Substitutions in a nanobody against an archaeal UPF0235 protein

The starting design was a 120-residue nanobody, modelled with all three CDR loops against strands and nearby loops of its target, the UPF0235 protein BAJALOKI3v1_510002 from a Candidatus Lokiarchaeota archaeon. All structures and changes in binding here came from computation, not measurement.

Target sequence: MSYIEKKTEKSYILTIYVKPNSHHQKIEQDGKFLAVSLKSKARRNKANKELLRLLQKKLGINANQIKFLSGLYNEDKIIQIDFMESIDENQIAKRLLE

Starting nanobody: EVQLVESGGGLVQPGGSLRLSCTTSTSSFRILSMGWYRQAPGKQRELVASIWSSGRTKYADSMKGRFTISRDNARNTVFLEMNNLTTEDTAVYYCNAELLDSRLNVDNYWGQGTQVTVSS

Residues are numbered sequentially along each chain, not by an antibody scheme. CDR1 and CDR3 met the target's strands around Glu5, Ile13, Ser70 and Ile78, while CDR2 lay against Tyr17, Phe33 and the stretch from Asn74 to Asp76.

The first variant, L104I, altered a CDR3 leucine that packed against the target's Glu5, Lys7 and Ile13 and made a backbone hydrogen bond to Lys7. It was predicted to be severely damaging, and no reliable pose emerged. Isoleucine is equally large and hydrophobic but branches nearer the backbone, so shape probably mattered here.

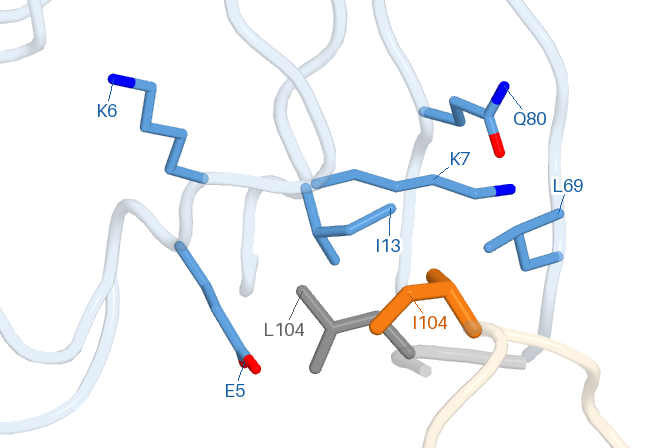
L104I, with the old side chain in gray, the new in orange, and target residues including Glu5, Lys7 and Ile13 in blue. Here and below, any dashes link polar atoms that lie close in one sampled model; the discussion ignores those that don't recur across predictions.

V106M lengthened a CDR3 valine that rested on the target's Leu69 and Ser70. Predicted binding was greatly reduced, and the complex could not be modelled with confidence. A long, flexible methionine may not have fitted where the compact valine sat.

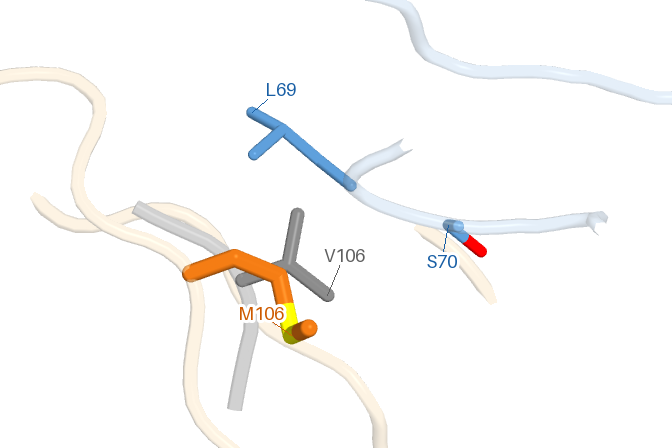
V106M beside the target's Leu69 and Ser70.

In CDR3, N105D replaced an asparagine that hydrogen-bonded to the target's Lys7. The substitution was predicted to be neutral and was not kept. Aspartate formed a salt bridge with the same lysine, but the cost of stripping water from the charged groups may have offset any gain.

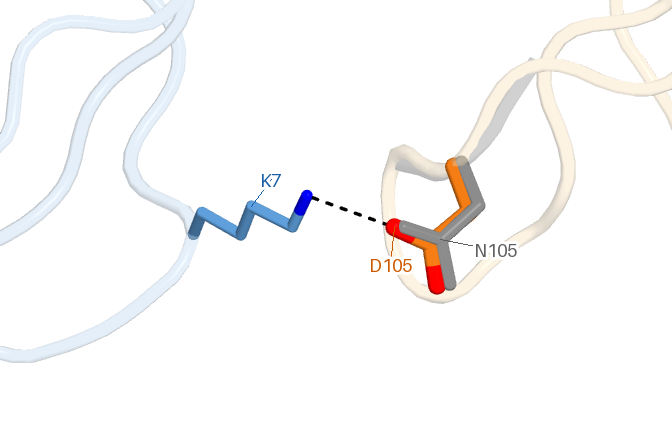
N105D with the target's Lys7.

L100F put an aromatic ring in place of a CDR3 leucine that touched the target's Ile13. This was expected to hurt binding. Phenylalanine reached both Ile13 and Ile78, and the nanobody's Lys58 gained a hydrogen bond to the backbone of target Tyr73, but its Arg56 stopped packing on Glu75. The ring may have shifted the whole binder unfavorably.

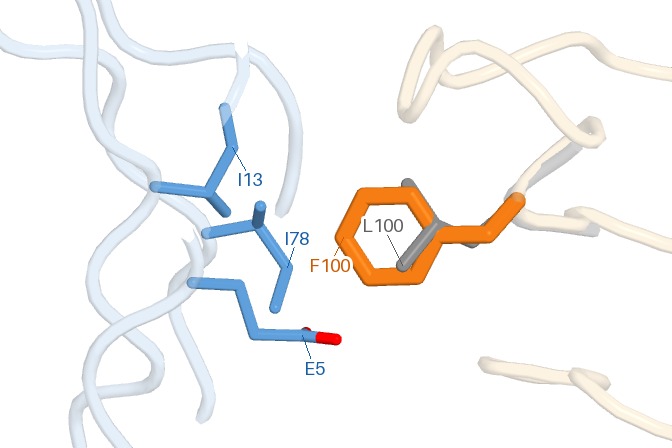
L100F among the target's Glu5, Ile13 and Ile78.

Arg30 in CDR1, which formed a salt bridge with the target's Glu5, was changed by R30P. The variant was predicted to be highly deleterious and had no dependable pose. Proline removes the charge and restricts the backbone, and either effect could have been responsible.

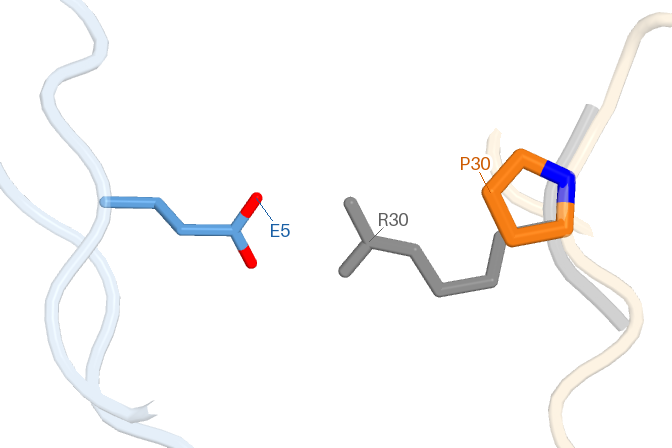
R30P laid onto the earlier design's pose, near the target's Glu5.

V106L returned to the valine lying on the target's Leu69 and Ser70. Predicted binding was sharply reduced. Leucine only grazed those residues, and the binder's Leu100 lost Ile13, although its Arg30 gained a hydrogen bond to Thr15. Together with the methionine result, this suggested little room for anything larger than valine.

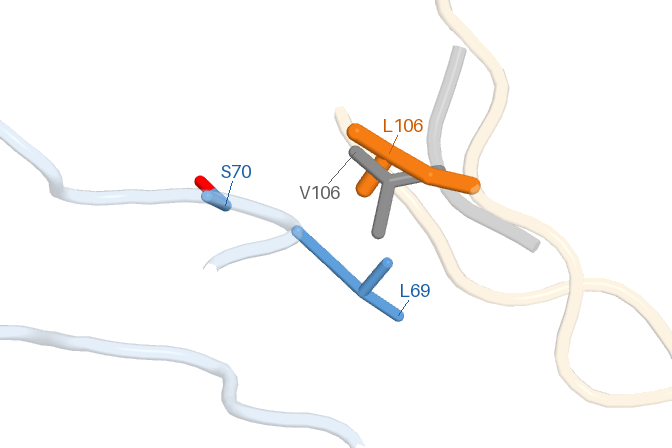
V106L next to the target's Leu69 and Ser70.

W52L shrank the CDR2 tryptophan that packed against the target's Asn74 and Asp76. It was predicted to be tolerated, and the starting sequence remained the best design so far. Leucine kept both contacts, though the binder's Leu100 lost Ile13. A moderate nonpolar surface apparently served as well as the large ring.

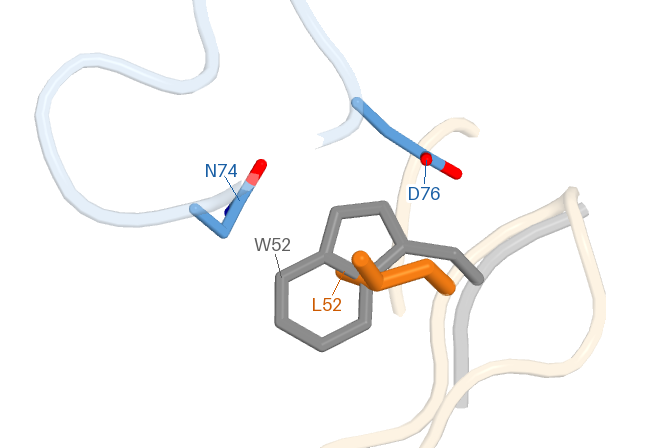
W52L against the target's Asn74 and Asp76.

E98R reversed the charge of a CDR3 glutamate that hydrogen-bonded to the target's Ser70. This was expected to hurt badly, and the binder's placement became uncertain. Arginine is longer, and its side chain cannot accept a hydrogen bond from a serine hydroxyl as glutamate can, which may explain the loss.

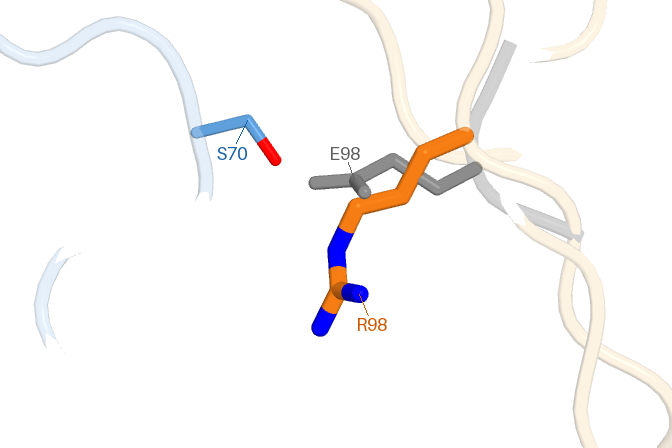
E98R near the target's Ser70.

In CDR2, S54R replaced a serine that touched the target's Phe33 and hydrogen-bonded to Asp76. Predicted binding was improved, and this variant became the best design so far. Arginine packed on Tyr17, Phe33 and Asp76 and formed a salt bridge with Asp76. Its long chain and positive tip probably suited a patch where aromatic rings adjoin an acid. Elsewhere in the binder, Arg56 gave up its own salt bridge to Asp76, Trp52 lost its packing on Asp76, Leu100 lost Ile13, and Arg30 gained a hydrogen bond to Thr15.

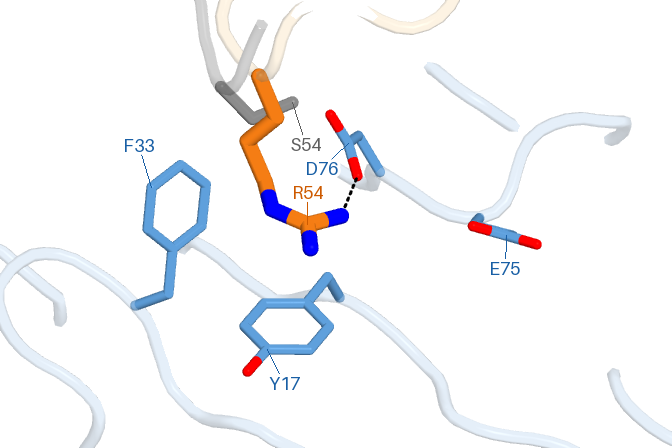
S54R with the target's Tyr17, Phe33, Glu75 and Asp76.

With Arg54 carried forward, L32Y enlarged the CDR1 leucine that lay against the target's Ile78. It was predicted to be very damaging, and no convincing complex was obtained. A rigid ring with a polar hydroxyl may have been too bulky for this hydrophobic contact.

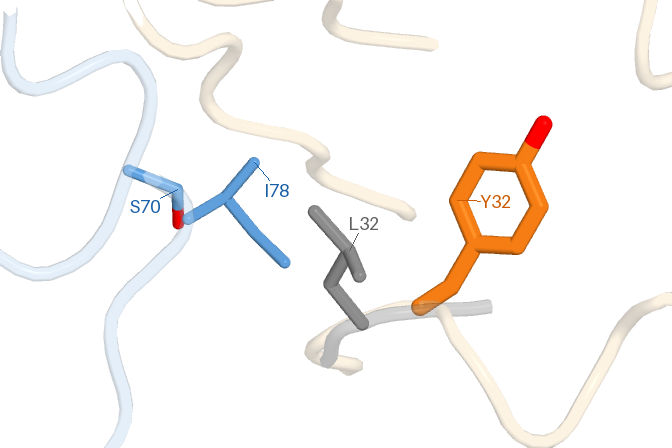
L32Y laid onto the earlier design's pose, beside the target's Ser70 and Ile78.

R30M replaced the CDR1 arginine, which now bonded to both Glu5 and Thr15 of the target. The substitution was predicted to be deleterious. Methionine merely brushed Met1 and Thr15, while the binder's Leu100 and Val106 gained packing on Ile78. That extra packing apparently could not make up for the lost polar bonds.

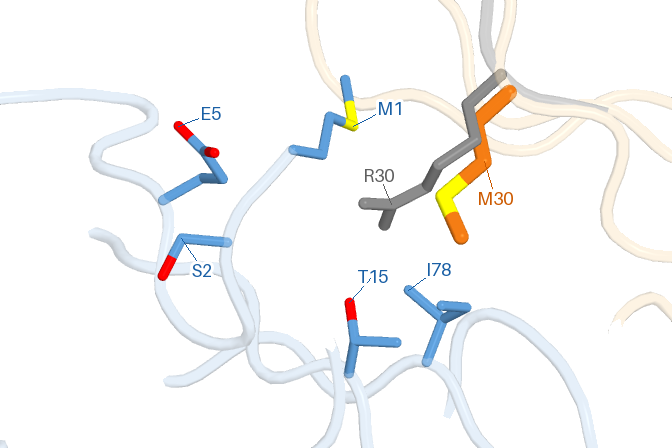
R30M among target residues including Met1, Glu5, Thr15 and Ile78.

L104S put a small polar residue in place of the CDR3 leucine covering the target's Glu5, Lys7 and Ile13. Predicted binding was strongly reduced, with no trustworthy pose. Serine offers little surface for packing, so this result and the isoleucine one suggested that both leucine's bulk and its shape counted.

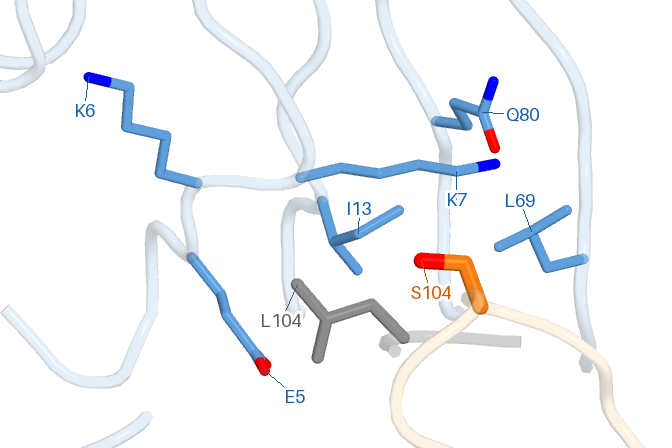
L104S with target residues including Glu5, Lys7 and Ile13.

R30Y tried an aromatic residue in place of the arginine bonded to the target's Glu5 and Thr15. It was expected to hurt considerably, and the model gave no secure placement. Like proline and methionine, tyrosine cannot form a salt bridge, which pointed to positive charge as the likely requirement.

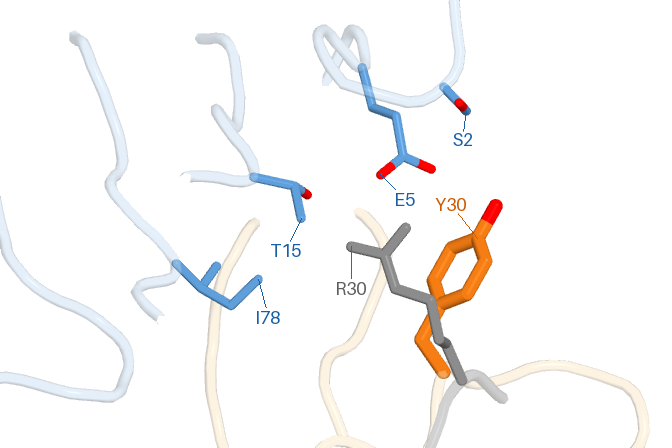
R30Y laid onto the earlier design's pose, near the target's Ser2, Glu5, Thr15 and Ile78.

L100H changed a CDR3 leucine that by now made only faint contact with the target's Glu5 and Ile78. The variant was predicted to be severely damaging and lacked a credible pose. Such slight contacts did not explain the result, though phenylalanine had also fared poorly, and a ring might have disturbed the loop.

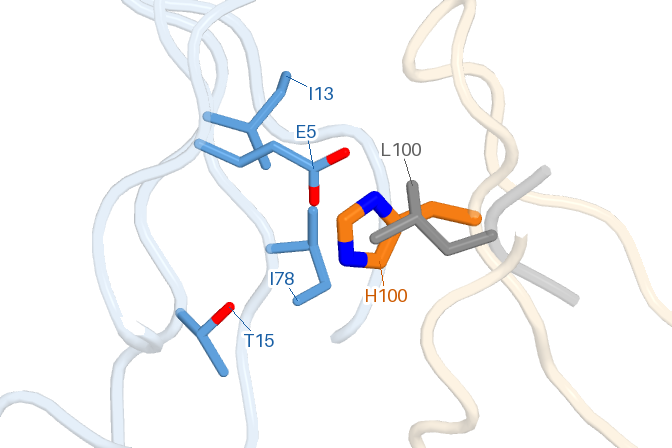
L100H near the target's Glu5, Ile13, Thr15 and Ile78.

R56N shortened and neutralized a CDR2 arginine that formed a salt bridge with the target's Glu75. This was predicted to be advantageous and was kept in the best design so far. Asparagine hydrogen-bonded to both Glu75 and Asp76. The binder's Trp52 regained its packing on Asp76, while Arg30 lost its bond to Thr15. With Arg54 already supplying charge, a short amide may have relieved crowding and repulsion between the arginines.

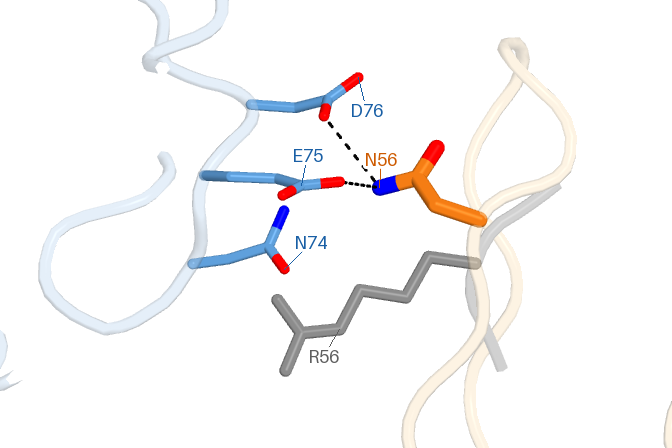
R56N beside the target's Asn74, Glu75 and Asp76.

E98V placed a short hydrophobic residue where the CDR3 glutamate hydrogen-bonded to the target's Ser70. Predicted binding was greatly reduced. Valine scarcely reached the serine and, like arginine, offered no side-chain acceptor, which supported the importance of that hydrogen bond.

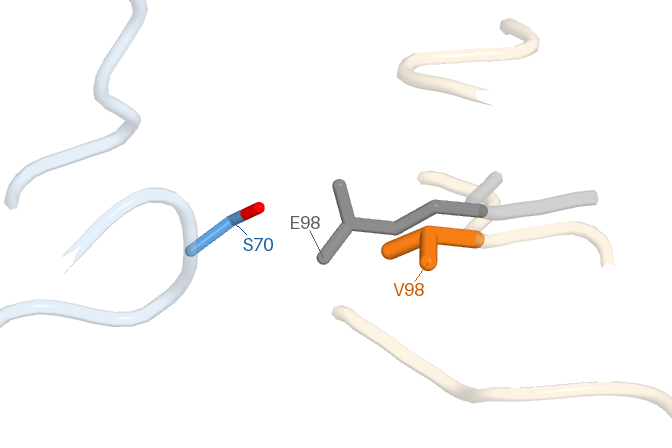
E98V with the target's Ser70.

The best design overall carried S54R/R56N. Its predicted binding was much improved over the start, and its interface was modelled with confidence. Arg54 now formed salt bridges with both Glu75 and Asp76 of the target.

Final nanobody: EVQLVESGGGLVQPGGSLRLSCTTSTSSFRILSMGWYRQAPGKQRELVASIWSRGNTKYADSMKGRFTISRDNARNTVFLEMNNLTTEDTAVYYCNAELLDSRLNVDNYWGQGTQVTVSS

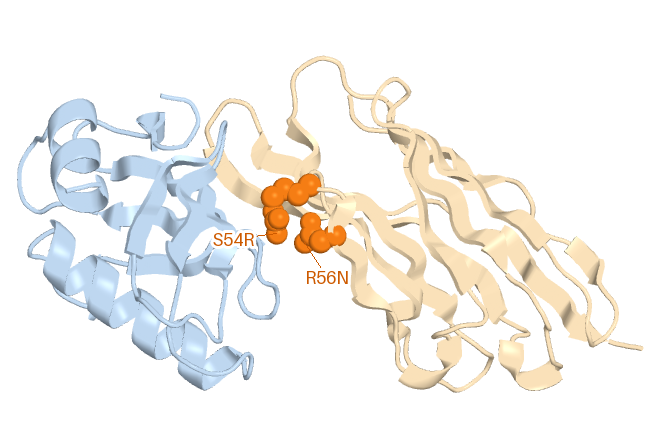
The final complex, with the target in pale blue, the binder in pale orange, and the side chains changed by S54R/R56N as orange spheres.

On and around this target's strands, the predictions favored closely fitted aliphatic side chains from the binder: Leu32 on Ile78, Leu104 on Glu5, Lys7 and Ile13, and Val106 on Leu69, Ser70 and Ile78. They also favored a positive Arg30 opposite Glu5 and a hydrogen-bond acceptor, Glu98, at Ser70. At the aromatic and acidic patch of Tyr17, Phe33, Glu75 and Asp76, they preferred a long, positive Arg54, supported by a short, polar Asn56. There was more latitude at binder position 52, where tryptophan or leucine served, and at 105, where asparagine or aspartate did. The predictions argued against rings at 32 or 100, larger side chains at 106, a smaller or differently branched one at 104, and losing the charged partners at 30 and 98.